# Editing a minibinder against a Cro/CI family regulator

The target was a Cro/CI family transcriptional regulator from Pseudomonadota.

Target sequence: MNVHPIERAAGLLGGYKALADRLGVTKSAVHQWKGEGRQVPPEHCPDIERLTAGQVTCEQLNDKVDWAYLRSACS

Starting binder: SNNYFVVKLSKKEGIIVFPTEEKDVYKLYARRDGEIQPESVIVSKEKLIKKLGKENYEILASGKRIKDKEIRKKIFETLKKLIEEQ

All structures and outcomes here are computational predictions, untested in the lab.

1. The first edit, I36F, enlarged a binder loop residue that rested against the target's P46 and W67. Predicted binding was weaker, and the starting design remained the parent, the design on which edits were made. The variant could not be placed reliably on the target, so no contacts explain the result.

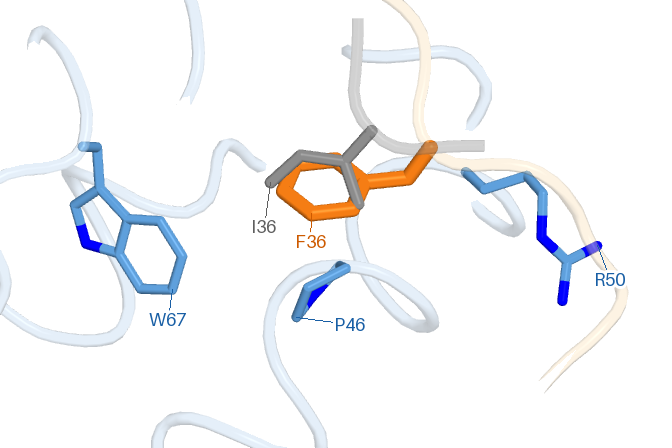
I36F, with the old side chain in gray, the new one in orange, and target residues P46, R50 and W67 in blue. Here and below, any dashes link polar atoms that lie close in one sampled model; a bond that most other predictions lack is treated as absent in the text.

2. E21D shortened a loop glutamate that formed a salt bridge with target R38, touched P41 and hydrogen-bonded through its backbone to the like-charged E43. The variant ranked lower and was dropped. Aspartate may have reached R38 less easily, but the pose was too uncertain to tell.

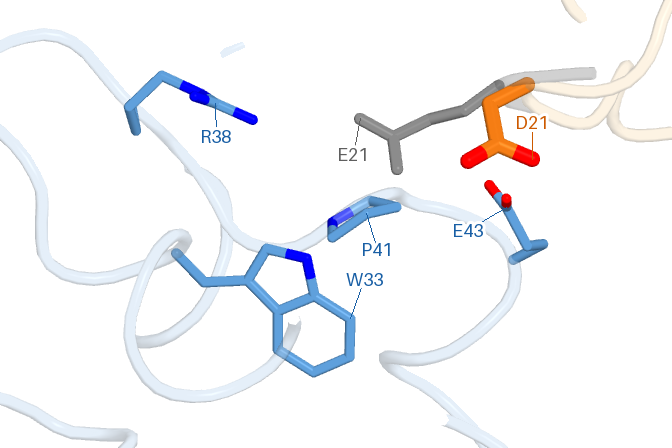
E21D beside target residues R38, P41 and E43.

3. I36L moved the branch point of the side chain lying on target P46 and W67. The modelled interaction got much weaker, leaving the parent unchanged. No dependable pose emerged, though the equal size of the two residues suggests that shape mattered.

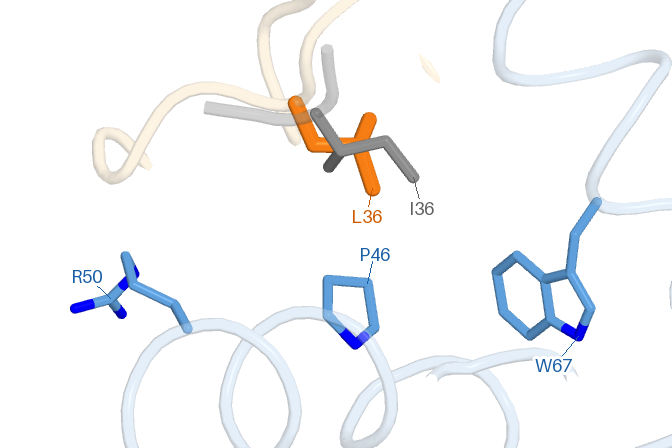
I36L with target residues P46, R50 and W67.

4. R31V replaced an arginine in the binder's third strand that leaned on target R71 and hydrogen-bonded to the backbone of R71 and S72. Predicted binding was stronger, and this variant became the parent. Valine kept the R71 contact without the hydrogen bonds, while binder Y29 stopped packing against target D47. Valine suits strands, and removing a positive charge beside R71 may also have helped.

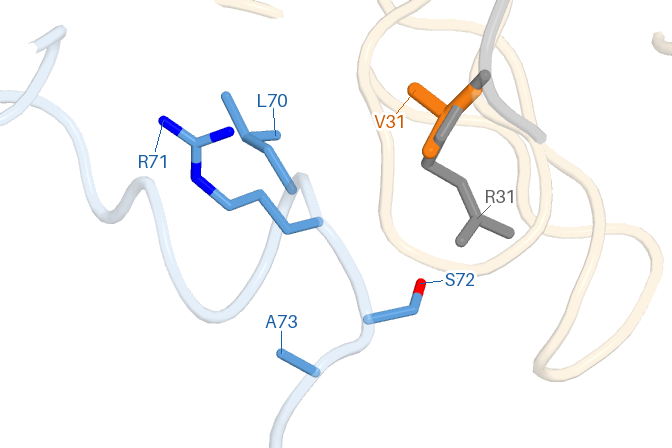
R31V near target residues R71 and S72.

5. T20M lengthened a loop residue touching target E43. Predicted binding was about the same, and the edit was not kept. Methionine touched only that same glutamate, so its extra length apparently added little.

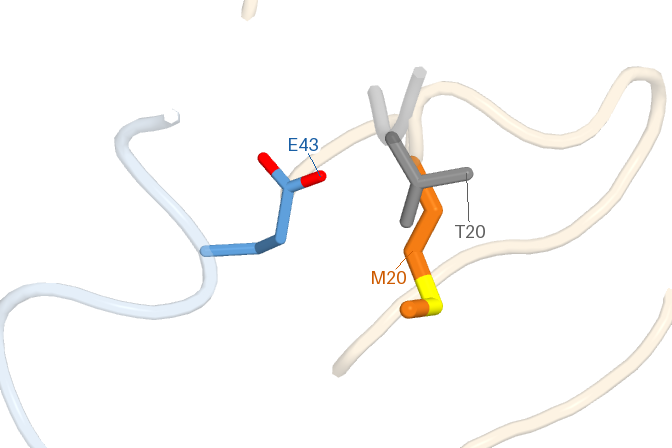
T20M next to target residue E43.

6. I16V trimmed a second-strand residue lying against target L70, and E35K reversed the charge of a loop residue that grazed target R71. The pair ranked lower and was set aside. V16 still met L70, but K35 had no lasting contact, and binder E21 and V31 lost their links to target R38 and R71, respectively. Thinner packing or a positive charge near R71 could have been responsible.

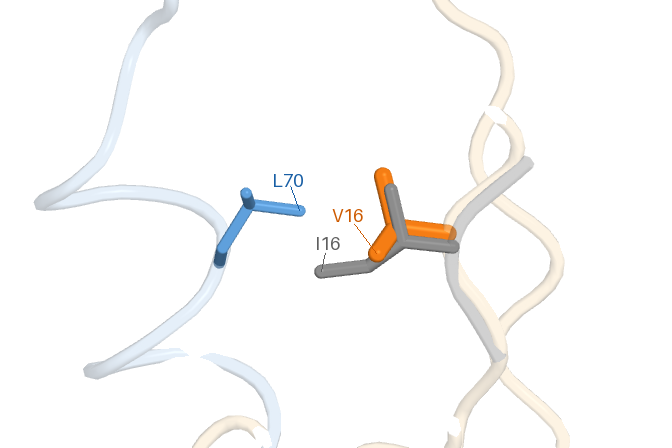
I16V beside target residue L70.

7. I16V, at the contact with target L70, was next paired with Y29W. The third-strand tyrosine had touched target P46 and hydrogen-bonded to D47 and the E43 backbone. These edits were predicted to weaken binding, so the parent stayed. Tryptophan lay against E43 and P46 without either hydrogen bond, and binder V31 left target R71. The lost bonds may have mattered, but so may I16V, which this variant shared with the previous one.

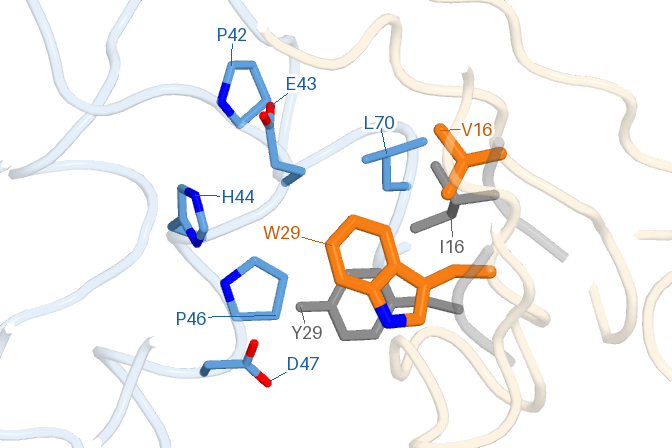
Y29W and I16V with target residues including E43, P46, D47 and L70.

8. Y29D replaced that same tyrosine beside target E43, P46 and D47, while I36F enlarged the residue on P46 and W67. The modelled interaction got much stronger, and both edits entered the parent. D29 formed a salt bridge with target R50 despite sitting near the negative D47. F36 nestled among target P46, C58, W67, L70 and R71, a largely hydrophobic patch suited to an aromatic ring. Since I36F alone had ranked lower on the starting design, the ring probably needed the smaller residue at binder position 29, the earlier R31V, or both.

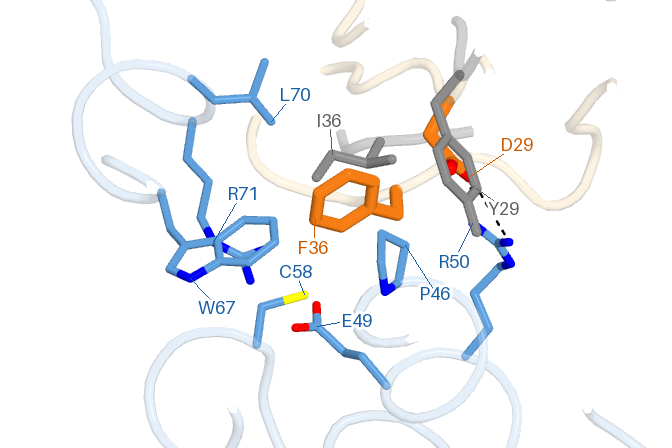
I36F and Y29D among target residues including P46, R50, C58, W67 and L70.

9. F18G removed a second-strand ring that covered target P42, E43, P46 and W67, and S40Q lengthened a loop residue that skimmed D47 and R50. Predicted binding was far weaker, and neither edit was kept. Glycine made no stable contact, while Q40 remained as peripheral as the serine. Losing the ring's broad nonpolar packing was the likelier cause, though it was not tested alone.

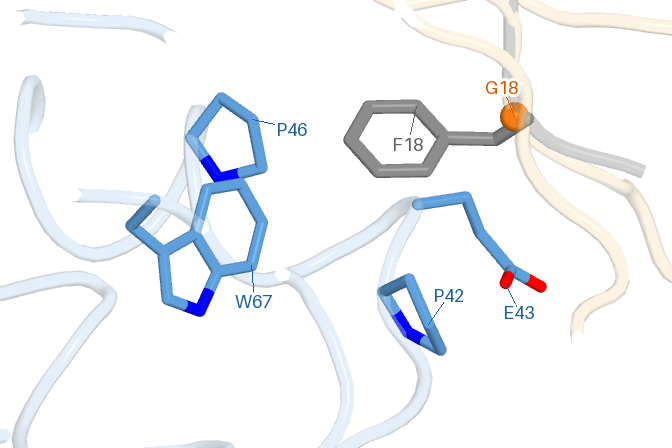
F18G facing target residues P42, E43, P46 and W67.

10. I16W put a bulky ring at the contact with target L70, and R65T shortened a binder loop residue that hydrogen-bonded to the backbone of target S75. This variant ranked far lower and was discarded. Tryptophan may have crowded the interface, but without a trustworthy pose the cause stayed unclear.

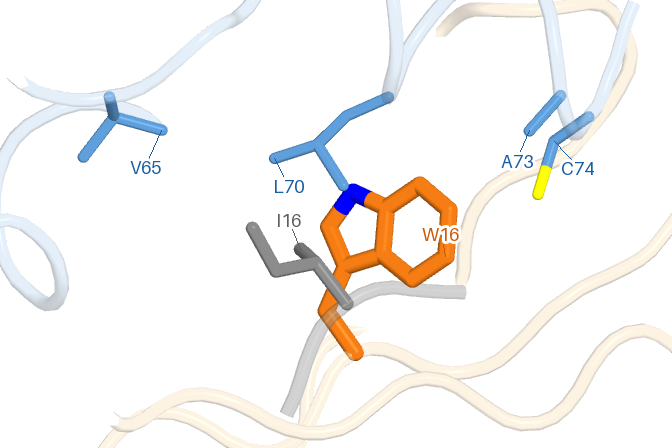
I16W with target residues V65, L70, A73 and C74.

11. Y4F took the hydroxyl off a loop tyrosine that touched target V65 and hydrogen-bonded to the D66 backbone. The edit was predicted to weaken binding sharply, so tyrosine stayed. F4 touched target V65 and L70, and binder D29 lost its salt bridge to R50. The hydroxyl's bond probably helped hold the binder in position.

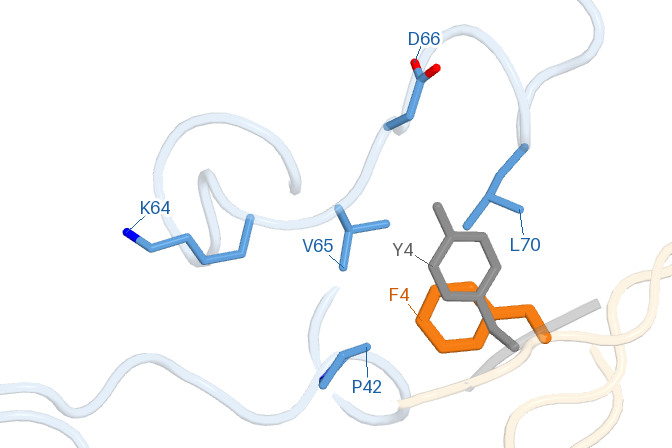
Y4F near target residues V65, D66 and L70.

12. F36I put isoleucine back in the patch around target C58 and W67, and Q37M changed the adjacent loop residue, whose backbone hydrogen-bonded to target R50. The modelled interaction got far weaker, and the parent stood. The binder shifted, I36 reached only P46 and W67, M37 merely brushed R50, and the salt bridge from binder D29 disappeared. This fits an anchoring role for F36, although Q37M may have contributed.

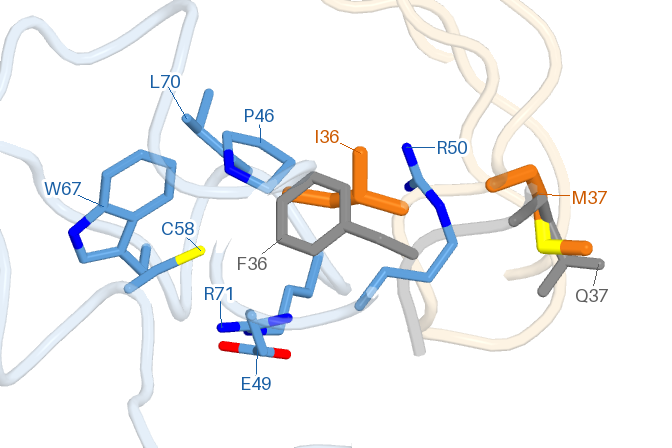
F36I and Q37M with target residues including P46, R50, C58 and W67.

13. D29F replaced the salt-bridge partner of target R50, and F36G removed the ring spanning target P46 through C58, W67, L70 and R71. The variant ranked much lower and went no further. In a shifted pose, F29 lay on target P42 and E43, while G36 hardly reached P46. A ring at position 29 apparently could not make up for the lost charge and packing.

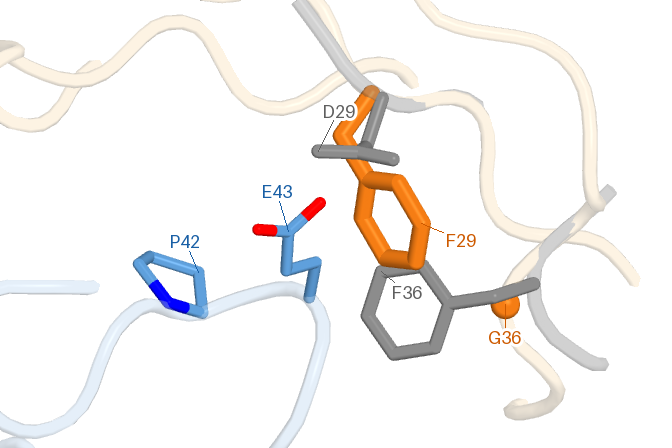
F36G and D29F near target P42 and E43, with the old binder overlaid on the new pose.

14. I16V, at the contact with target L70, was combined with K27L. This third-strand lysine lay against target E43, hydrogen-bonded to its backbone and formed a salt bridge with D47, close to the positive R50. Predicted binding was much weaker, and both edits were dropped. V16 kept its contact, but L27 only grazed E43, and binder D29 lost touch with target P46 and R50. The lysine may have steadied this charged cluster by offsetting the repulsion between D29 and target D47, though its effect was not isolated.

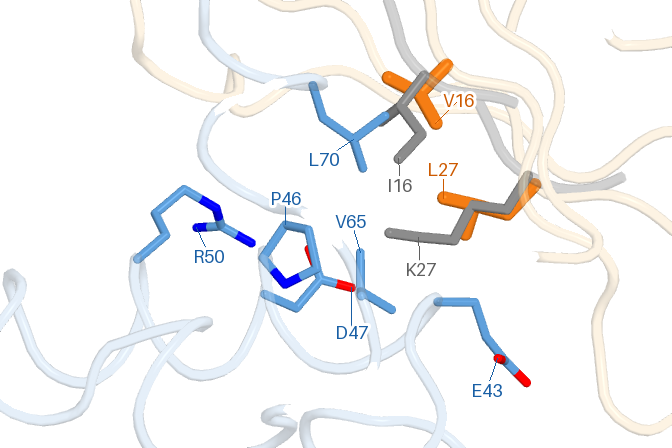
K27L and I16V with target residues including E43, D47, R50 and L70.

15. K8A cut back a first-strand lysine that lay along target Y69 and L70 and hydrogen-bonded to their backbones and that of S72. The modelled interaction got weaker, so lysine was retained. Alanine touched only target A73, and the polar links from binder Y4 and D29 were lost too. The lysine's amine probably secured backbone carbonyls at the end of the target's helix.

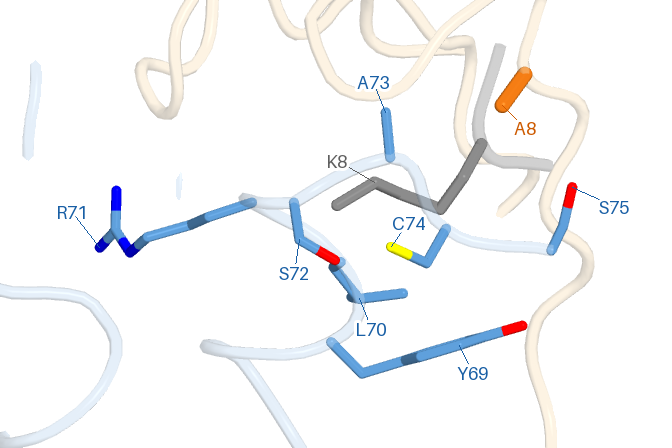
K8A alongside target residues Y69 through S75.

16. I15K put a charge on a second-strand residue that scarcely touched target L70. It ranked far lower and was not carried forward. Lysine found no steady target partner, and the binder shifted, losing its bonds to target D66 and R50. So marginal a contact hardly explains the result; I15 may instead have supported the binder's own fold.

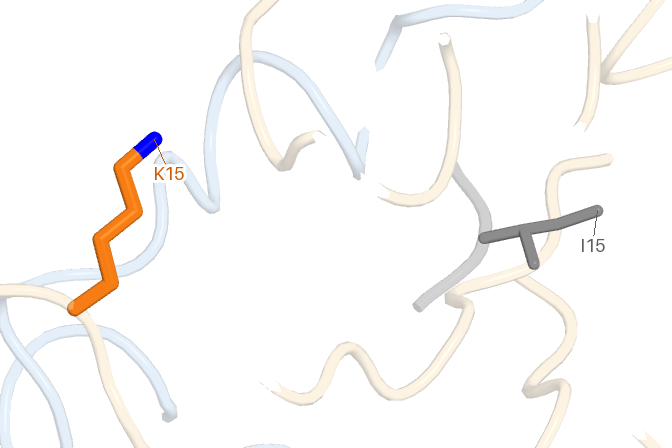
I15K, with the old binder overlaid on the new pose.

17. Q37T changed the loop residue whose backbone bonded to target R50, and I42T changed a fourth-strand residue with no lasting target contact. Together they were predicted to strengthen binding, and both were kept. T37 preserved the backbone bond, T42 still had no steady partner, and binder F36 gained contact with target E49. Threonine may have adjusted the loop around the ring, but neither edit can be credited alone.

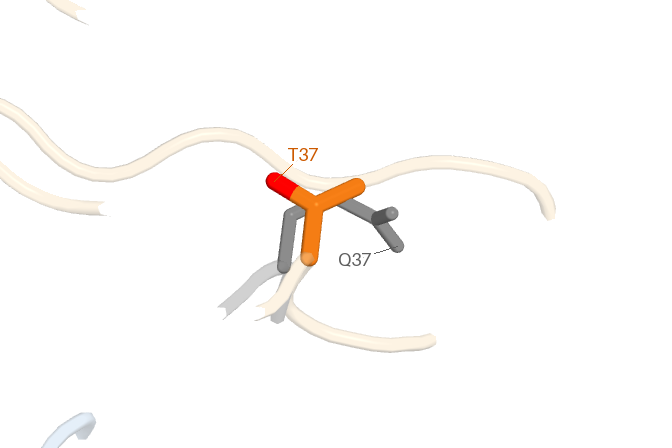
A close-up of Q37T on the binder.

That last variant was the best overall. Carrying Y29D, R31V, I36F, Q37T and I42T, it ranked far higher than the starting design, and its interface was predicted with confidence.

Final binder: SNNYFVVKLSKKEGIIVFPTEEKDVYKLDAVRDGEFTPESVTVSKEKLIKKLGKENYEILASGKRIKDKEIRKKIFETLKKLIEEQ

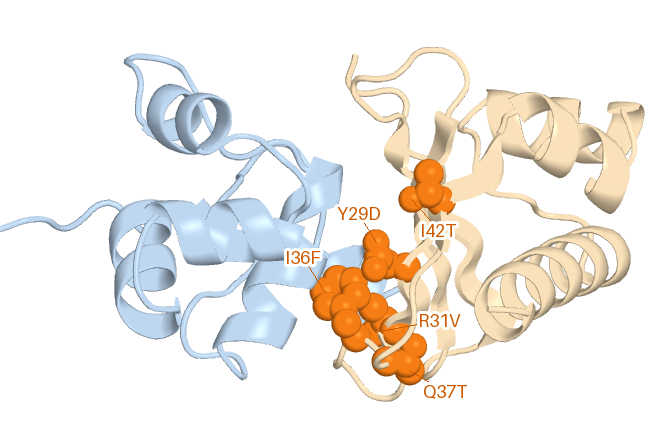
The final complex, with the target in pale blue, the binder in pale orange and the changed side chains as orange spheres.

For this target, the predictions favor aromatic rings at binder positions 18 and 36, both meeting target P46 and W67. F36 was favored only alongside the compact D29 and V31, so these positions are best chosen together. Next to the rings, the predictions favor complementary charges, with binder K27 facing target D47 and binder D29 facing target R50. They also favor side chains that hydrogen-bond to the target's backbone: tyrosine at binder position 4 and lysine at position 8.

The same predictions argue against removing those rings, charges or hydrogen-bond donors, shortening binder E21, or putting lysine at position 15. Isoleucine looks safest at position 16, against target L70, although its replacements were only ever tried together with other edits.